Nanobody edits against a mycobacterial amidohydrolase

The target, an amidohydrolase from Mycobacteriaceae (possibly a single domain): MTVGIGLAGVHVLRGRDEGDSFQQGYELGRRVVHLVEDGTSPQTACETMVWADQIGRGARYSRAEVQARTAGCLEAVSDVTER

The starting nanobody, numbered sequentially: DVQLVESGGGLVQAGGSLRLSCAASGFTVSSAIMYWGRQAPGKGREWVSGIGPGGSIIAYASSVKGRFTISRDNAKNTLYLQMNNLKPEDTALYYCVKVVNIEDALIYGPDASNYWGQGTQVTVSS

Predicted complex (target, then binder):
Amino acid sequence: MTVGIGLAGVHVLRGRDEGDSFQQGYELGRRVVHLVEDGTSPQTACETMVWADQIGRGARYSRAEVQARTAGCLEAVSDVTER
Amino acid sequence: DVQLVESGGGLVQAGGSLRLSCAASGFTVSSAIMYWGRQAPGKGREWVSGIGPGGSIIAYASSVKGRFTISRDNAKNTLYLQMNNLKPEDTALYYCVKVVNIEDALIYGPDASNYWGQGTQVTVSS
């Protein structure tokens, strides 16, 4: 079982919920790249996708978790669209 | 002024279908984040289905996925909810919502401050 990587090892989690939230957002971000390439702002695409995911999960998240999910999504979009 | 007027509710037997409509004015439905919510007697409000600007991001609560379909007609500025295979637990007041602030909607859920209509009652008899 792989629990993380690198010499910093366990980046998990001082805001552990926030760290998991960032990664969840990152995974969502790869799903909205087409919208960004078609002219939707990254912020709008990511907020909308995070919201759609919360509807599907039936989940309520703290402000910090929401912000982390959005930030993760934005990072993924940036990584794919090569800044 | 933003207005949302729901219609299409009624009494239907379990297994039946209804189509709800939400006629919007004061804004363009295709440029907004919108959703259908519902509230059963004595219960909290819940998200049912949402649609983002442009229409390419669509979501459903797990309890309705596969049975309900959200759509819109931009020419009529109207949001729809097609409800199939209705169950008694779908009985609720259904309302459509225009999201004002997406961050607040994310945090507070169906209780966030938004524009919403008066609702249309759906009652599913067993």

All structures and binding outcomes here were computed, not measured.

The first step combined binder edits p.Gly52Leu, p.Ile102Met and p.Gly109Leu. In CDR2, Gly52 grazed target Thr48 and Trp51; in CDR3, Ile102 lay against target Glu47 and Trp51, and Gly109 brushed target Arg60. As I read the prediction, this was a large loss for binding. No reliable pose emerged, perhaps because leucine crowded a glycine site, and the starting design remained the baseline.

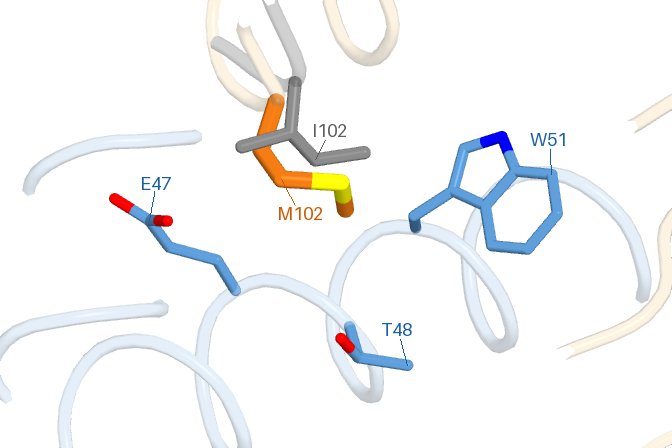
The p.Ile102Met edit beside target Glu47, Thr48 and Trp51, with the old side chain gray, the new orange and target residues blue. Only one of the repeated predictions is pictured each time, with dashes for its possible hydrogen bonds; the text follows the consensus of the predictions, so the two can differ.

Next came p.Gly50Phe, at a CDR2 glycine just reaching target Trp51 and Ile55. It rendered the modelled binder less sticky. The ring met target Thr48, Trp51, Ala52 and Ile55, and binder Val99 and Ala105 reached that tryptophan while Ile102 lost it. The added bulk may have disturbed the existing fit.

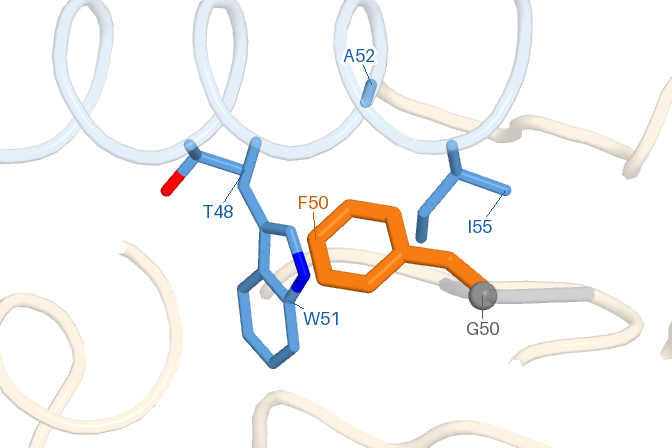
The p.Gly50Phe edit with target Thr48, Trp51, Ala52 and Ile55.

With p.Tyr35Gln, the binder gave up a CDR1 ring resting on target Trp51. Against the baseline, predicted binding was inferior. Glutamine hydrogen-bonded to the tryptophan, but the pose shifted: binder Pro53 gained target Thr44 and Thr48, while framework Trp47 lost target Trp51 and Gln54. A hydrogen bond apparently could not replace aromatic packing.

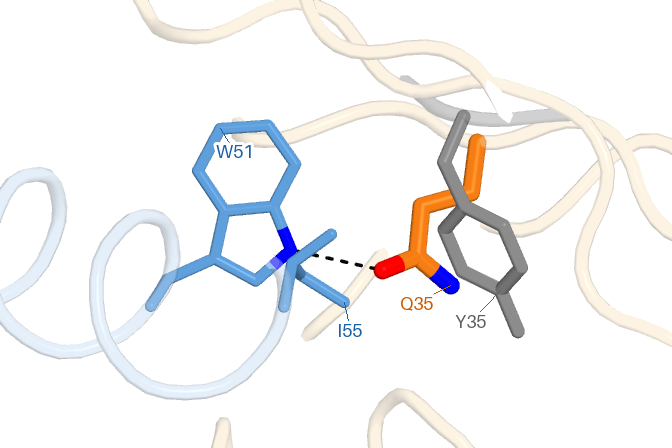
The p.Tyr35Gln edit with target Trp51 and Ile55.

The following step joined p.Ile33Val, p.Ile57Asn and p.Tyr108Leu. Ile33 in CDR1 touched target Trp51, Ile57 in CDR2 nestled against target Leu35, Thr48 and Met49, and the Tyr108 backbone in CDR3 hydrogen-bonded to target Arg60. Introducing them brought a decline in predicted binding. The pose became uncertain, and this step could not separate the causes.

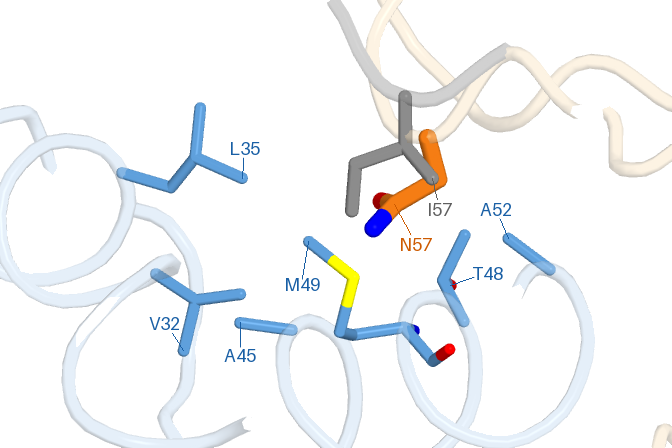
The p.Ile57Asn edit laid onto the baseline pose, near target Leu35, Thr48 and Met49.

The p.Ala59Val edit enlarged a CDR2 residue sitting against target Ala52 and Ile55. On this prediction, binding would be weaker. No dependable pose remained, so I suspect there was too little room for a branched side chain.

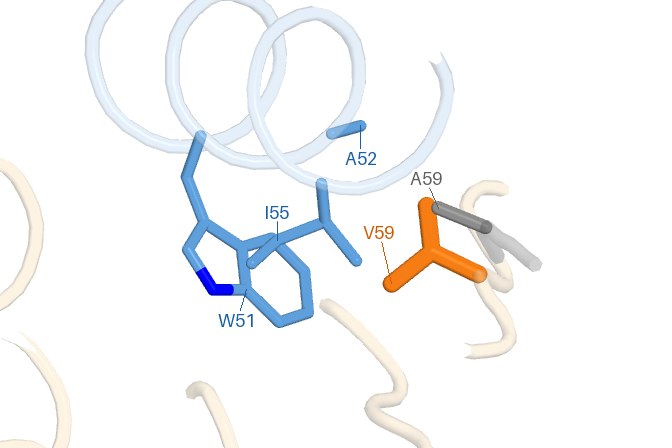
The p.Ala59Val edit with target Trp51, Ala52 and Ile55.

Then p.Asp111Phe replaced a CDR3 aspartate in glancing contact with target Arg60. It deserved a look because it impaired predicted binding. The binder could not be placed with confidence; a negative charge near that arginine may have mattered more than the light contact suggested.

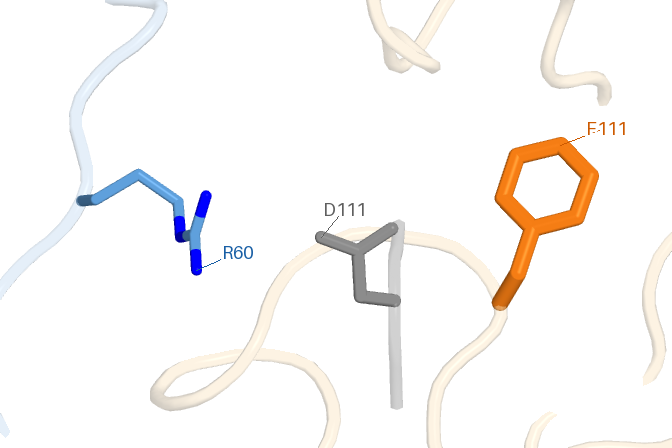
The p.Asp111Phe edit laid onto the baseline pose, beside target Arg60.

The p.Ile57Asn edit returned alone, removing the isoleucine from target Leu35, Thr48 and Met49. To my eye, the predicted loss was large. It was enough by itself to leave the pose unresolved, probably because a polar amide is costly to bury against a largely hydrophobic patch.

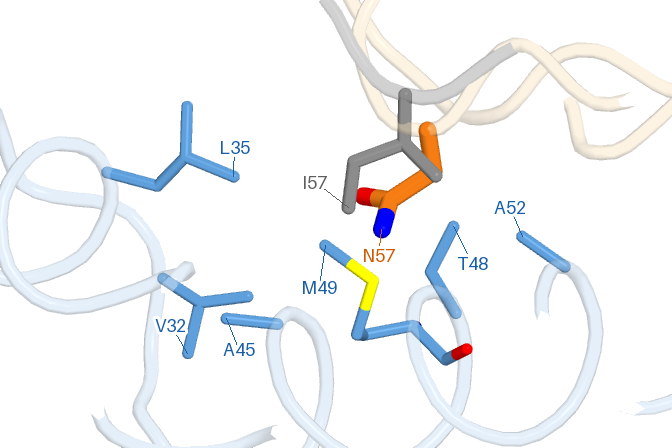
The p.Ile57Asn edit laid onto the baseline pose, with target Leu35, Thr48, Met49 and their neighbours.

With p.Ile102Arg, a charge replaced the CDR3 side chain touching target Glu47 and Trp51. The modelled binder became less sticky. Arginine formed a salt bridge with the glutamate but no longer covered the tryptophan, which suggested that the packing was worth more than the ion pair.

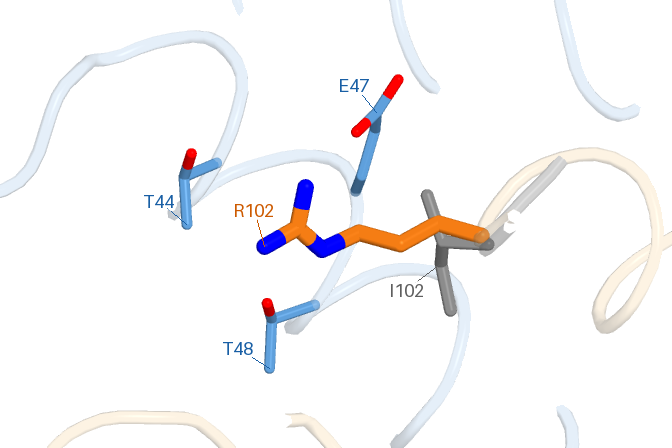
The p.Ile102Arg edit near target Thr44, Glu47 and Thr48, with the old binder laid onto the new pose.

Another step grouped p.Tyr35Asn, p.Gly52Leu and p.Leu106Tyr. Tyr35 and Gly52 both bordered target Trp51, while Leu106 in CDR3 lay among target Val50, Trp51, Gln54 and Val66, its backbone bonded to the glutamine. Set against the baseline, predicted binding was far inferior. No credible pose survived, plausibly because the tryptophan's surroundings were disturbed from several sides.

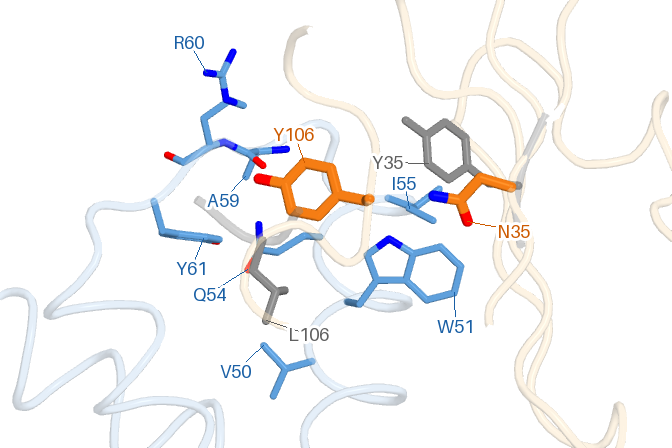
The p.Leu106Tyr and p.Tyr35Asn edits laid onto the baseline pose, near target Val50, Trp51 and Gln54.

Next were p.Ala59Leu, p.Tyr108Asn and p.Gly109Pro, altering the alanine against target Ala52 and Ile55 and the CDR3 stretch beside target Arg60. Together they brought a decline in computed binding. The pose was again uncertain. Leucine may have crowded the site as valine seemed to, though proline could also have distorted the loop.

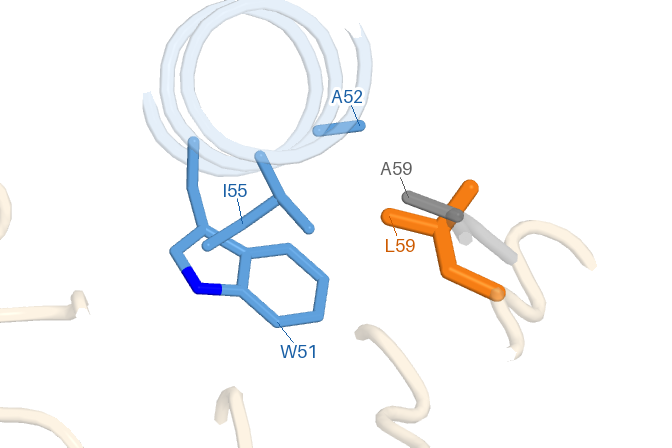
The p.Ala59Leu edit with target Trp51, Ala52 and Ile55.

The edits p.Ile102Val, p.Leu106Lys and p.Ile107Arg changed the CDR3 side chains covering target Trp51 and Val66, with Ile107 also touching target Arg63. By this prediction, binding would be much weaker. No trustworthy pose was found. Positive charges on a greasy surface flanked by arginines seemed a likely cause.

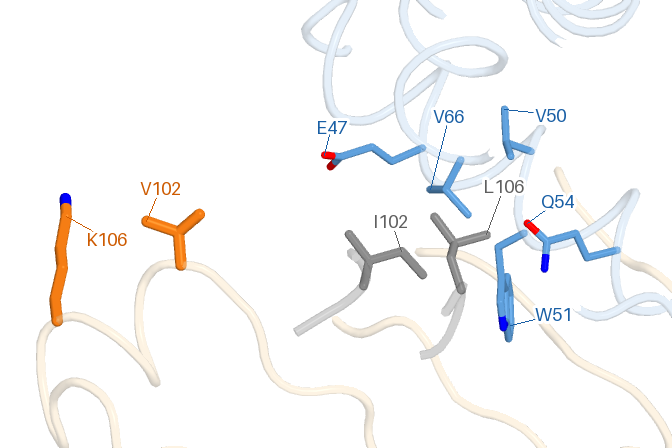
The p.Leu106Lys and p.Ile102Val edits laid onto the baseline pose, near target Glu47, Trp51 and Val66.

Also in CDR3 came p.Glu103Trp, p.Pro110Leu and p.Ser113Pro. Glu103 had a salt bridge with target Arg63 and a hydrogen bond to target Gln67; the others had no lasting contact. The set merited attention because it improved predicted binding, and it became the baseline. Trp103 lay against target Val66 and Gln67, while the other two stayed clear of the target. A broad ring may have outweighed the lost polar bonds, although changes in loop shape could have contributed.

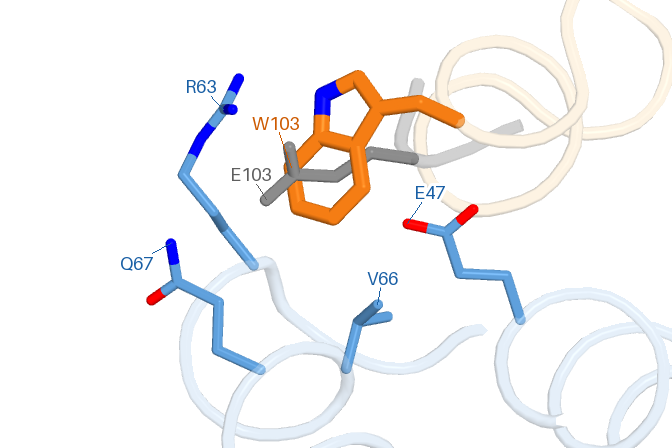
The p.Glu103Trp edit with target Glu47, Arg63, Val66 and Gln67.

The p.Ser30Gly edit trimmed a CDR1 residue with no persistent target contact. As I saw it, this was a non-event for predicted binding. Glycine made no steady contact either, and the baseline was unchanged.

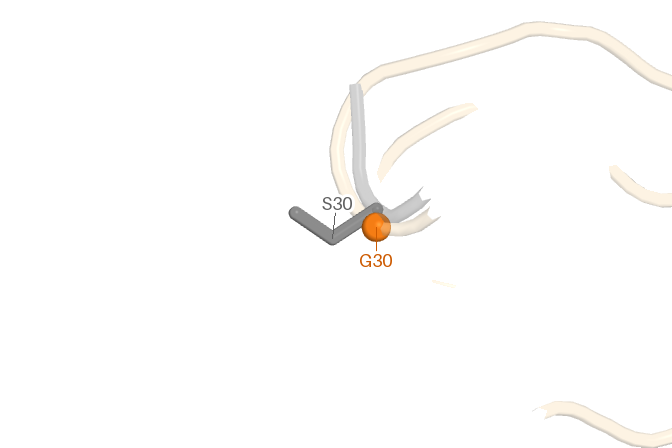
The p.Ser30Gly edit, with no target residue close enough to draw.

Then came p.Ile57Asn, p.Val100Pro and p.Tyr108Leu. Ile57 still lay on the patch around target Met49, Val100 in CDR3 had no stable contact, and Tyr108 now only skimmed target Arg60 and Arg63. The modelled binder was rendered far less sticky. Its pose was unresolved, and the asparagine, already damaging alone, could have accounted for that.

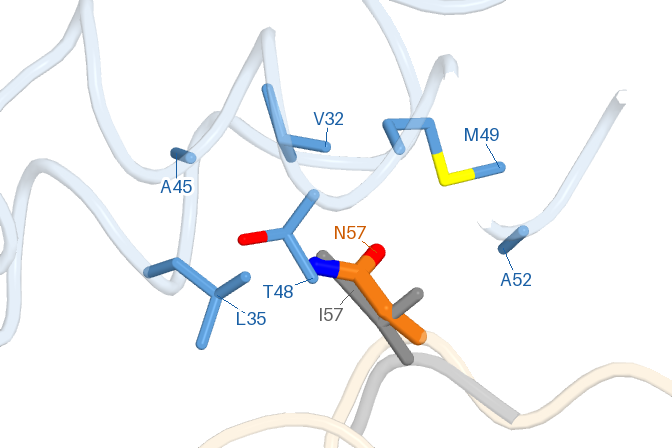
The p.Ile57Asn edit laid onto the baseline pose, facing target Leu35, Thr48 and Met49.

The next step combined p.Ile33Val, p.Gly52Lys and p.Pro53Thr. Ile33 rested on target Trp51, and the two CDR2 residues lightly touched target Thr48. Compared with the baseline, predicted binding was far inferior. No convincing pose emerged. Every enlargement of binder Gly52 had fared badly, hinting at tight space, but always alongside other edits.

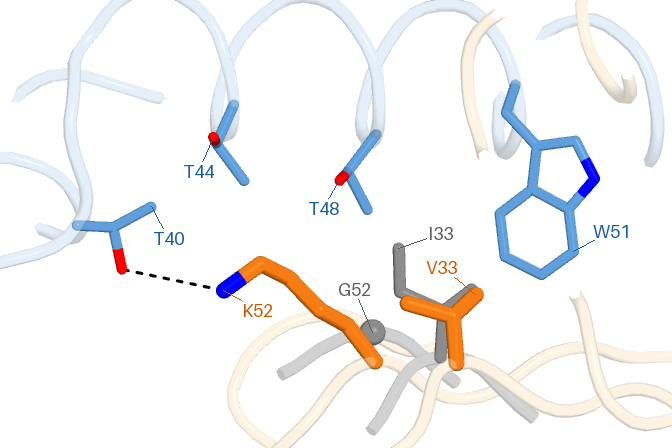
The p.Gly52Lys and p.Ile33Val edits with target Thr40, Thr44, Thr48 and Trp51.

The p.Ile51Leu edit exchanged a CDR2 residue at the fringe of target Trp51. Introducing it gave no real shift in predicted binding. Leucine kept the same marginal contact, as suited so conservative a swap, and was not carried forward.

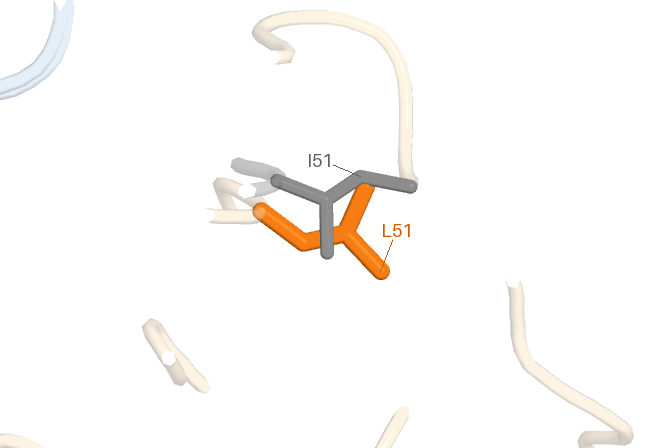
The p.Ile51Leu edit, with no target residue close enough to draw.

In CDR1, p.Ser30Gly, p.Ser31Asn and p.Ile33Arg came together. Neither serine engaged the target steadily, while Ile33 leaned on target Trp51. On this prediction, binding would be much stronger, and the variant became the baseline. Arg33 kept the tryptophan contact while adding a salt bridge to target Glu47 and a hydrogen bond to target Thr48. Binder Trp47 gained target Gly58 and Ala59, and binder Val99 reached target Trp51. Unlike arginine at binder position 102, this one added charge pairing without surrendering the tryptophan. It was the likeliest contributor, since p.Ser30Gly alone had been neutral, but p.Ser31Asn was never separated from it.

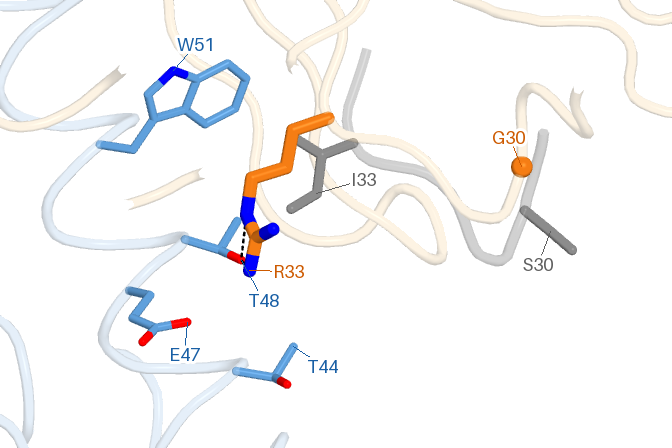
The p.Ile33Arg and p.Ser30Gly edits with target Thr44, Glu47, Thr48 and Trp51.

The p.Asn114Asp edit placed a charge at a CDR3 position without steady target contact. It was worth noting because it improved predicted binding, giving a new baseline. Asp114 also stayed off the target, but the binder's Tyr108 backbone regained its hydrogen bond to target Arg60. The effect was presumably indirect, through loop shape or overall charge.

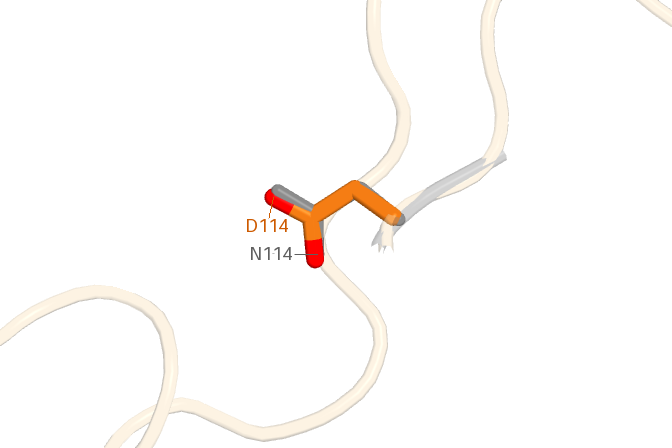
The p.Asn114Asp edit, with no target residue close enough to draw.

Then p.Asn31Asp, p.Trp103Glu and p.Tyr108Leu were combined. Asn31 had no lasting contact, Trp103 now hydrogen-bonded to target Glu47 and covered target Val66, Gln67 and Thr70, and the Tyr108 backbone held target Arg60. I read the prediction as a large loss for binding. The pose moved, none of the new residues engaged steadily, and binder Arg33 lost its polar bonds. Removing the tryptophan may have loosened the fit, though the edits could not be disentangled.

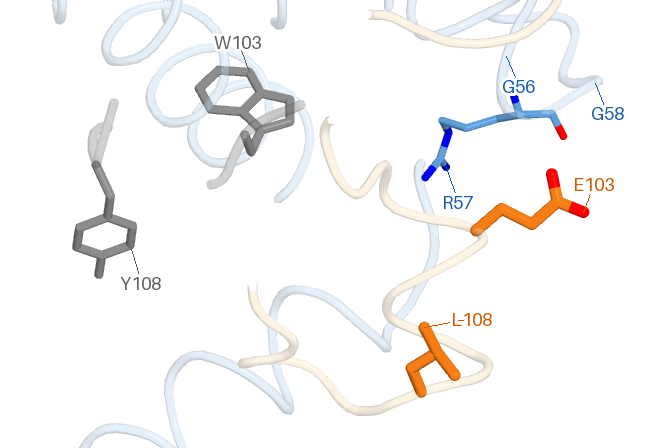
The p.Trp103Glu and p.Tyr108Leu edits near target Gly56, Arg57 and Gly58, with the old binder laid onto the new pose.

The best design carried p.Ser30Gly, p.Ser31Asn, p.Ile33Arg, p.Glu103Trp, p.Pro110Leu, p.Ser113Pro and p.Asn114Asp, and was predicted to bind far better than the start, with a confidently modelled interface.

Its sequence was: DVQLVESGGGLVQAGGSLRLSCAASGFTVGNARMYWGRQAPGKGREWVSGIGPGGSIIAYASSVKGRFTISRDNAKNTLYLQMNNLKPEDTALYYCVKVVNIWDALIYGLDAPDYWGQGTQVTVSS

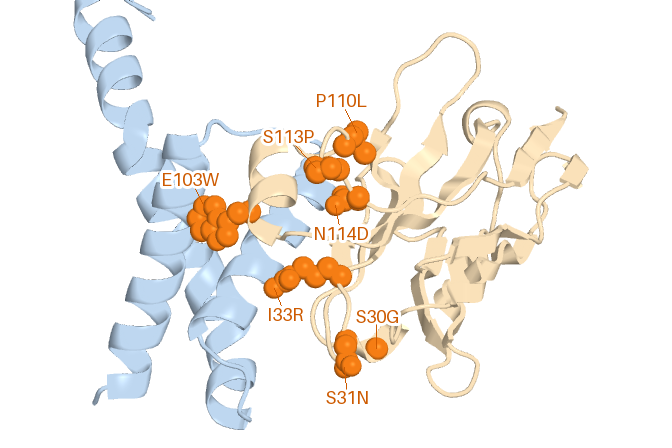
The whole complex, with the target pale blue, the binder pale orange and side chains differing from the start as orange spheres.

The predictions favored surrounding the target's helical Trp51 with aromatic and aliphatic side chains: binder Tyr35, Val99, Ile102 and Leu106, plus an arginine at 33 that also paired with target Glu47. They favored hydrophobic Ile57 against target Leu35 and Met49, small Ala59 and framework Trp47 against target Ile55, and a large ring at binder 103 over target Val66, Gln67 and Thr70. Target Arg60 was best met by backbone hydrogen bonds from binder 107 and 108 and a salt bridge from Asp111. They disfavored bulk at binder positions 50, 59 and probably 52, a polar residue at 57, loss of the acid at 111, and polar bonds bought by giving up packing on target Trp51.